# Design review: a minibinder against an Acidihalobacter globin

## The starting design and how it sits

The starting design is a minibinder of 63 residues in three helices. Its third helix and C-terminal tail lie along a largely hydrophobic surface of the target, while phenylalanines from the first helix and glutamates from the second add contacts alongside. The target is a globin from Acidihalobacter, possibly one domain of a larger protein.

Target sequence: MRITAERIGLQAIRAIVHDFYANVRRDPVLGPRFETIIQDWPAHEAKLTHFWWGALGGPVYARYRYRVVDTHQLIDVESHEIERWLALFTDCLRARLPASEADEWLGRAHAMGGSLTQAVGCR

Starting design: SSLKEKLIQKGENFHEEFFGPSEEAREILEEFLEEMEEIDPNDEEALYKRYKEVFLKFAAFFF

Predicted complex (target, then binder):
């Protein structure tokens, strides 16, 4: 059995990431937040495509450097924003993937969102 | 386990689950472990503050 990233395919991952950020930019809750964080959308989407490829077990094909400068723009992220993020991501995955593959990817996204929600709720 | 040990384990688990071979995420994890080791294990406010700050760095990969 092939690894999840290869079963879904890089092309499909890229397409889902693109659709997701198109939806985020239109969203009245998330759009304003993301527009203040992201200045180069194609570059951001390429970075997130590679991130999800790796999170789904895919072999590294690019080198990305984390830039610390803009973490201050995330300091006030709220749990309802994370939950909205997950809802939009769920819609994109289920629109493009069979249920089993969507559920595998969603499991990872929910675990990550849960960890972030717990972190932002810490004193 | 102490609160410090629990928060360290949570950071390690999150890194292993989502960032594995990423060199940049590994560097963030190493800095986190060094910073957490320096904090008094009874200073819960400092422990939570540093833990929250490292998750902001990981969140930049997510957003």
């Amino acid at each position: 059995m092939r690894i999840t990233a290869e079963r879904i395919g890089l092309q499909a991952i890229r397409a889902i990431v693109h659709d997701f950020y198109a939806n985020v930019r239109r969203d009245p809750v998330l759009g304003p937040r993301f527009e203040t964080i992201i200045q180069d959308w194609p570059a951001h989407e390429a970075k997130l495509t590679h991130f999800w490829w790796g999170a789904l077990g895919g072999p590294v094909y690019a080198r990305y450097r984390y830039r610390v400068v803009d973490t201050h723009q995330l300091i006030d992220v709220e749990s309802h924003e994370i939950e909205r993020w997950l809802a939009l991501f769920t819609d994109c995955l289920r629109a493009r993937l069979p249920a089993s593959e969507a559920d595998e990817w969603l499991g990872r996204a929910h675990a990550m969102g849960g960890s972030l929600t717990q972190a932002v709720g810490c004193r | 386990s102490s609160l410090k040990e629990k928060l360290i384990q949570k950071g390690e688990n999150f890194h292993e689950e989502f960032f594995g071979p990423s060199e940049e995420a590994r560097e963030i994890l190493e800095e986190f472990l060094e910073e957490m080791e320096e904090i008094d294990p009874n200073d819960e406010e400092a422990l939570y503050k540093r833990y929250k700050e490292v998750f902001l760095k990981f969140a930049a990969f997510f957003f």

All structures and binding effects here are computed, not measured. Each step makes a mutation in the incumbent, the best design so far, and is judged against it.

## Helix 3 at target V120, helix 1 at target M112

The first step is K52→F. Binder K52, in helix 3, rests against target V120 and hydrogen-bonds to its backbone. The variant comes out behind in the prediction. The model cannot place it reliably, but phenylalanine has no side-chain donor for that hydrogen bond, which may contribute.

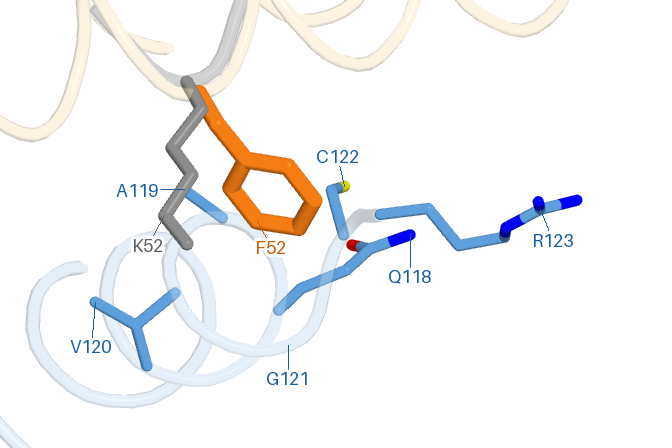
K52→F laid onto the earlier design's pose near target V120 and C122, with the old side chain gray, the new one orange and target residues blue. Each close-up shows one of several predicted models, with close polar atoms joined by dashes; only those that persist from model to model count as bonds in the text.

F14→W enlarges a helix 1 ring that lies against target M112 and S115. This mutation is computed to be unfavorable. No dependable binding geometry emerges; the indole may be too bulky for the space.

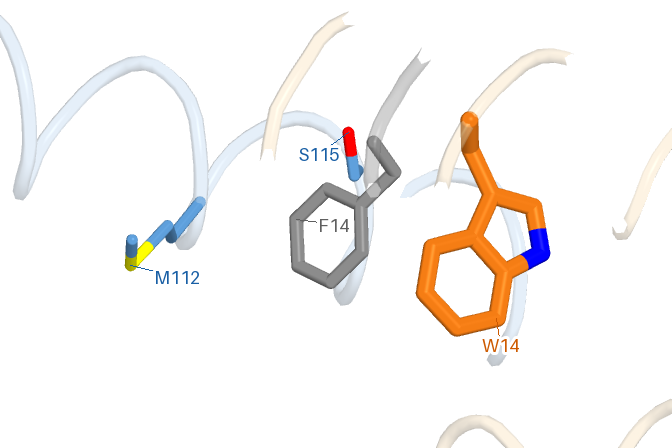
F14→W beside target M112 and S115.

F14→R puts a charged side chain at the same contact with target M112 and S115. By the model, the variant is less likely to bind. Its placement is uncertain, though a charge is plausibly a poor partner for the nonpolar methionine.

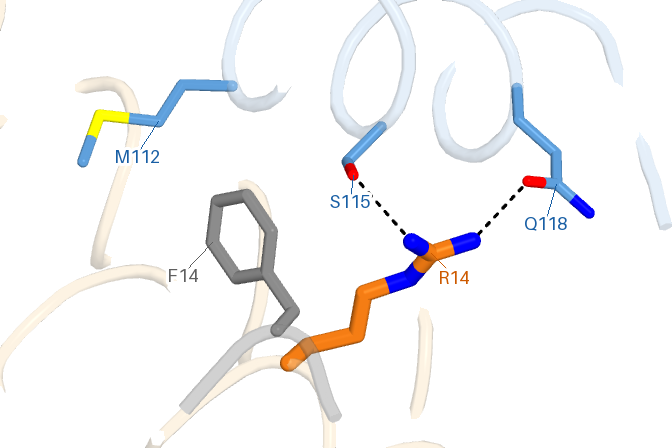
F14→R with target M112, S115 and Q118.

K52→R exchanges the lysine at target V120 for another long, basic residue. The prediction is essentially unchanged, and the starting design remains the incumbent. Arginine preserves the packing and hydrogen bond at V120 and also bonds to the backbone of target I75. It sits close to target R123, however, and repulsion may cancel the gain.

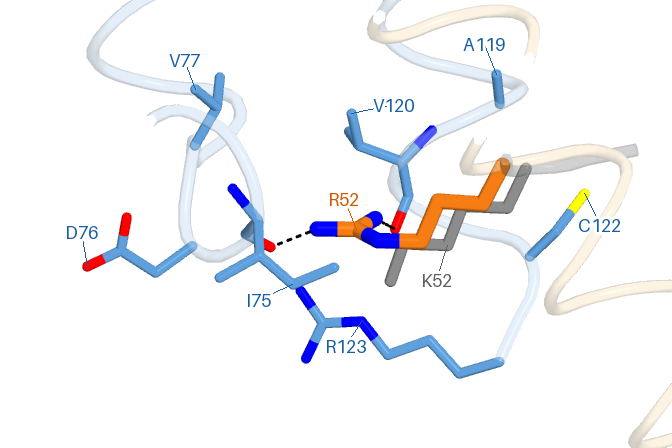
K52→R among target I75, V120 and R123.

## The C-terminus near target W85

F63→M alters the binder's last residue, whose ring touches target F34, L74, V77 and W85 while its backbone hydrogen-bonds to target Y21 and H44. The modelled interface improves, and the variant becomes the incumbent. Methionine retains those hydrogen bonds and the contacts with F34 and W85, while binder F62 loses touch with target L116. A flexible chain may settle into this hydrophobic site more easily than a ring, but the contacts alone do not explain the gain.

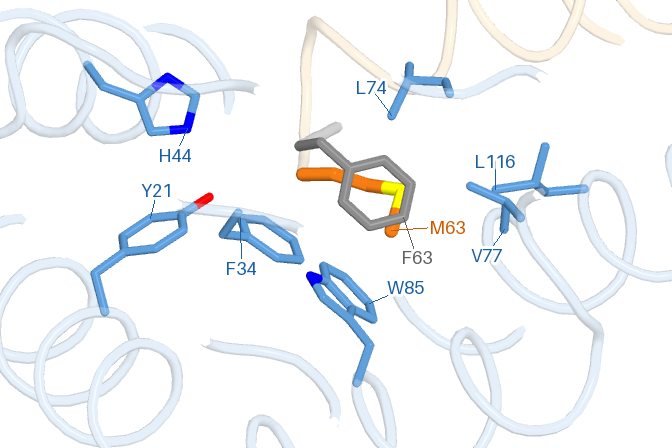
F63→M surrounded by target Y21, F34, H44 and W85.

Next door, F62→Y adds a hydroxyl to a ring nestled against target F51, W85 and M112. The mutation is expected to reduce affinity sharply. The model finds no convincing arrangement, perhaps because the hydroxyl would be crowded or left without a partner among nonpolar side chains.

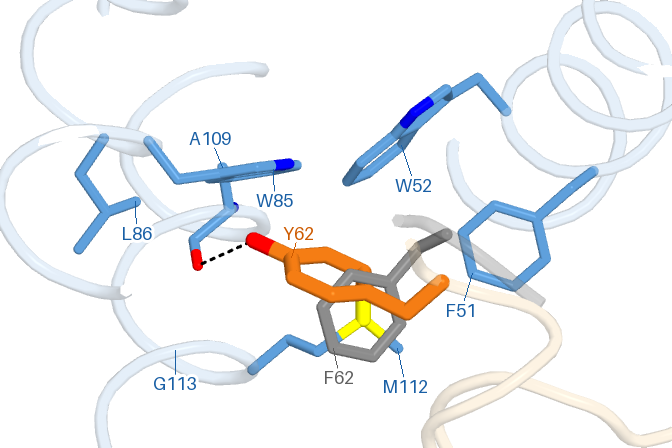
F62→Y with target F51, W52, W85 and M112.

## Helix 1 along target M112, F51 and R108

F14→K replaces the ring on target M112 and S115 with a flexible, charged chain. It comes out far behind in the prediction. Its contacts cannot be assigned with confidence; as with arginine, trading a nonpolar face for a charge is the likely cost.

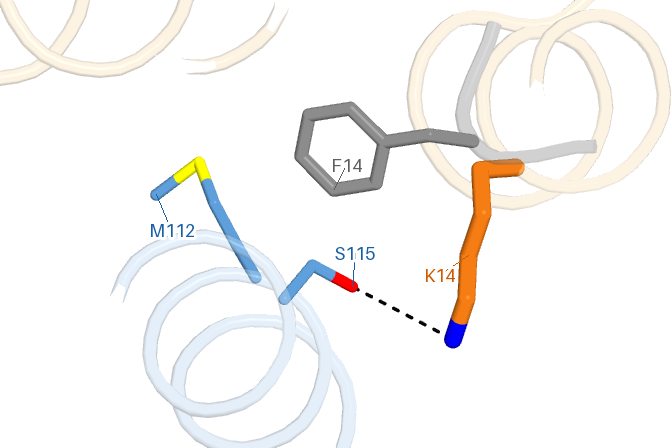
F14→K next to target M112 and S115.

F14→V keeps the residue facing target M112 and S115 hydrophobic but makes it smaller. The modelled interface deteriorates. Valine only grazes S115 and no longer reaches M112. Elsewhere, binder P21, E23 and F62 gain packing against target V60, R63 and L116 respectively, while binder F61 leaves target Y66. Position 14 appears to need reach as well as hydrophobicity.

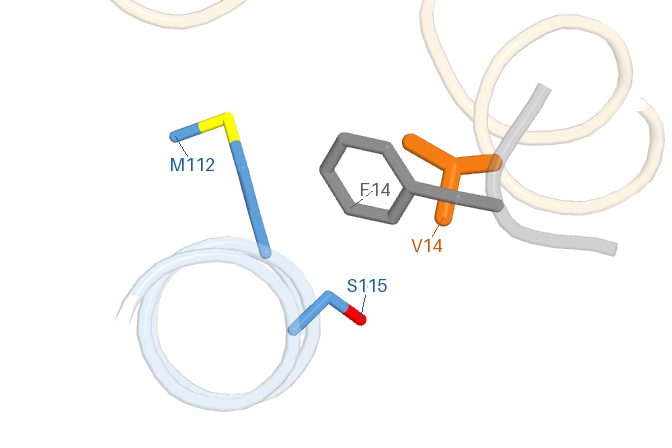
F14→V shown with target M112 and S115.

F19→L puts an aliphatic side chain in place of a helix 1 ring that leans on target F51. This is computed to be favorable, and L19 joins M63 in the incumbent. Leucine still meets F51, while binder L56 loses contact with target L74. The smaller residue may fit more comfortably, although no new contact accounts for the result.

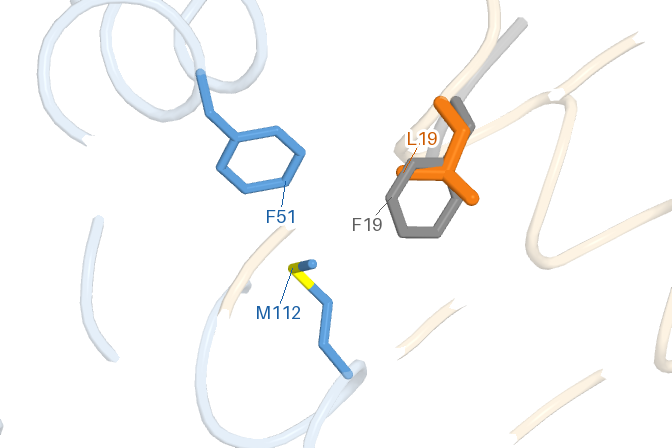
F19→L near target F51 and M112.

E17→W changes a helix 1 glutamate that, in the incumbent, just brushes target R108. The model rates the variant much less likely to bind. It yields no trustworthy structure of the complex, so the cause is open: the indole may not fit, or the negative charge near R108 may matter.

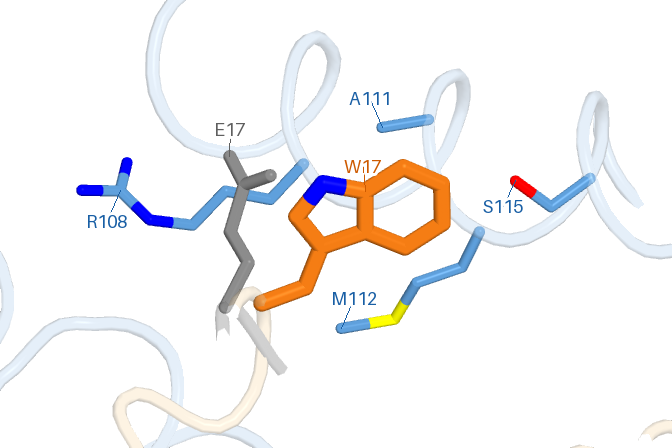
E17→W alongside target R108, A111 and M112.

## The target surface from M112 to V120

K52→L substitutes a branched, nonpolar residue for the lysine resting on target V120. A large drop in affinity is predicted. The binder's position is unresolved, but the result suggests that hydrophobic contact cannot stand in for lysine's length and charged tip.

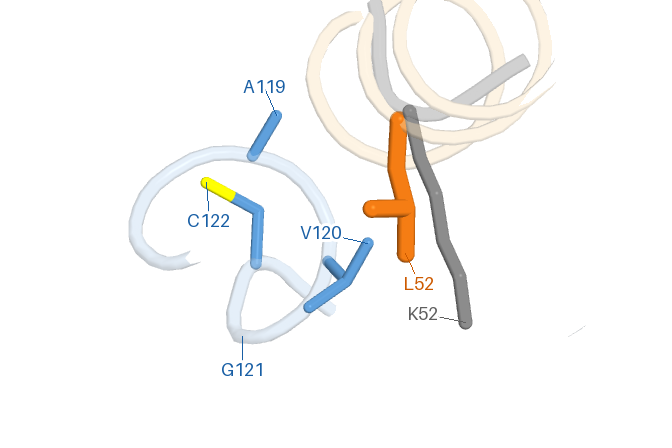
K52→L overlaid on the earlier design's pose, with target A119, V120 and C122.

F14→H offers target M112 and S115 a smaller, more polar ring than the phenylalanine they touch. The computed effect is strongly unfavorable. Without a reliable placement, the best inference is that a ring alone is insufficient and its nonpolar surface matters.

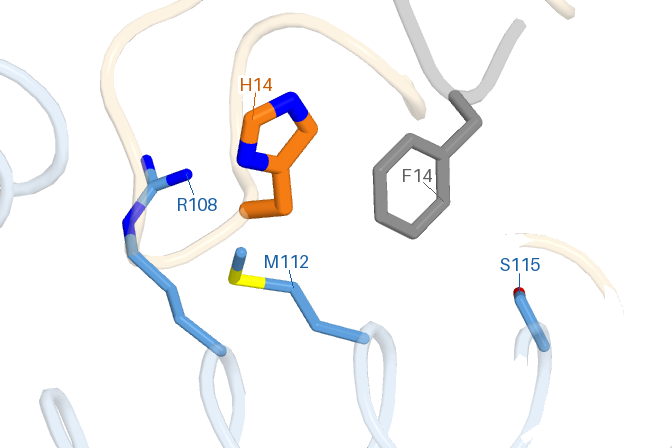
F14→H set onto the earlier design's pose, beside target R108, M112 and S115.

K52→W brings a large aromatic side chain to the lysine's contact with target V120. This variant falls far behind in the prediction. The model again settles on no clear binding mode. Together with phenylalanine, leucine and arginine, it points to a preference for a long, flexible, basic residue here.

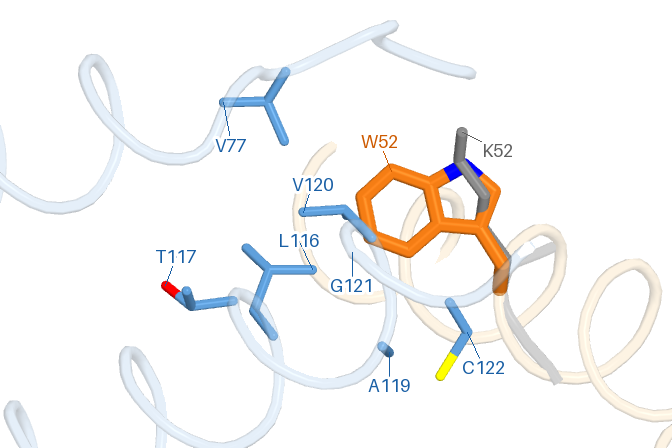
K52→W superimposed on the earlier design's pose, near target V77, L116 and V120.

## The loop between helices 1 and 2

S22→I changes a binder loop serine that has no consistent contact with the target. The mutation is expected to enhance affinity greatly, and it is carried forward with L19 and M63. Isoleucine lies against target F51 and Y66. Binder I28 also meets target T71, and the backbone of binder A60 hydrogen-bonds to target K47, though a salt bridge from binder E24 to target R65 is lost. Covering the aromatic surface, with the accompanying shifts, probably outweighs that loss.

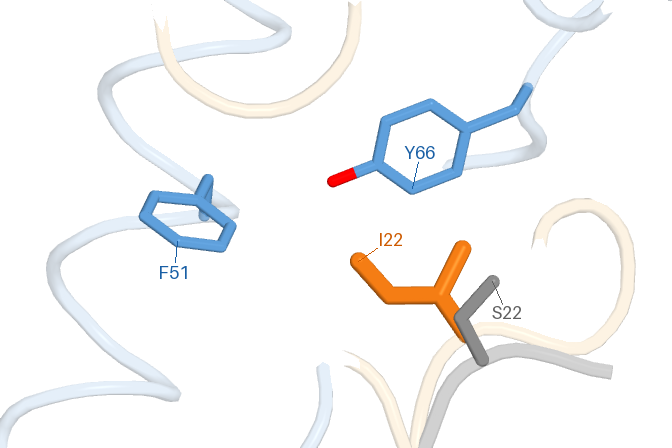
S22→I with target F51 and Y66.

## Helix 3 near target L74 and L116

K57→V shortens a helix 3 lysine that lightly touches target Q73 and L74. The modelled interface deteriorates badly. Valine contacts target T71 and binder E24 regains its salt bridge to target R65, but binder I28 loses T71 and binder A60 loses its bond to target K47. Valine may displace I28, and its β-branched shape is also less suited to a helix.

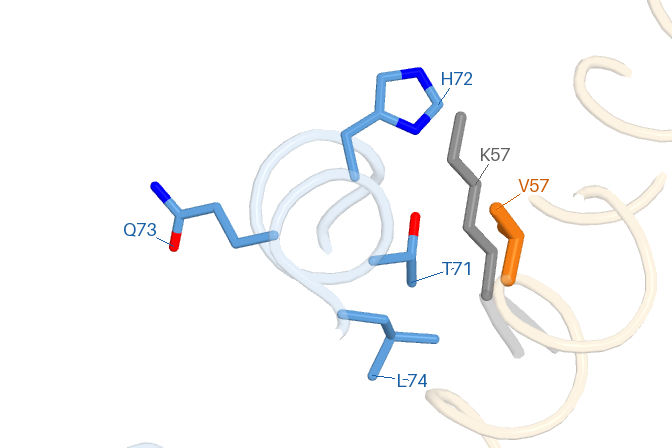
K57→V beside target T71, Q73 and L74.

A59→G removes a binder methyl group that sits against target L116. By the model, binding becomes less likely. Glycine scarcely reaches L116, and the hydrogen bond from binder A60 to target K47 disappears. Lost packing and a more flexible helix are both plausible causes.

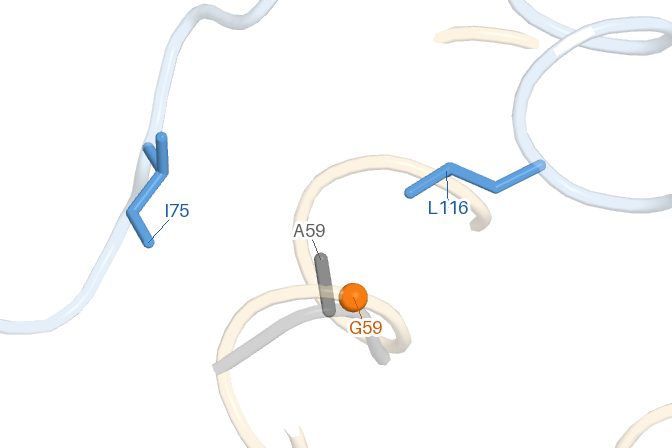
A59→G near target I75 and L116.

## The interface as a whole

The best design of the series is F19→L + S22→I + F63→M, which comes out far ahead of the start in the prediction and has a confidently modelled interface.

Final design: SSLKEKLIQKGENFHEEFLGPIEEAREILEEFLEEMEEIDPNDEEALYKRYKEVFLKFAAFFM

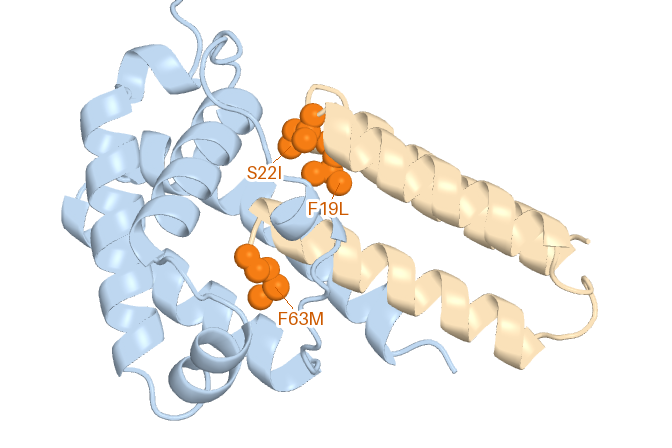
The whole final complex, with the target pale blue, the binder pale orange and the side chains that differ from the start as orange spheres.

The predictions favor a binder that covers the target's hydrophobic surface with nonpolar side chains of well-matched size. Binder F14, F18, F55, A59 and F62 line the target helix from R108 to A119, with binder Y48 and Y51 near target C122 and binder L56 against target L74 and I75. Of these, only positions 14, 59 and 62 are varied here, and the model prefers phenylalanine at 14 and 62 and alanine at 59. It also favors leucine at 19, methionine at 63 with its backbone hydrogen bonds intact, and above all isoleucine at 22, against target F51 and Y66.

Added hydrophobicity is not favored everywhere. The model prefers lysine or arginine at binder position 52, glutamate over tryptophan at 17, and lysine over valine at 57. The changes it disfavors are nonpolar replacements at 52, charge, polarity or a different size at 14, a hydroxyl on the ring at 62, and glycine at 59.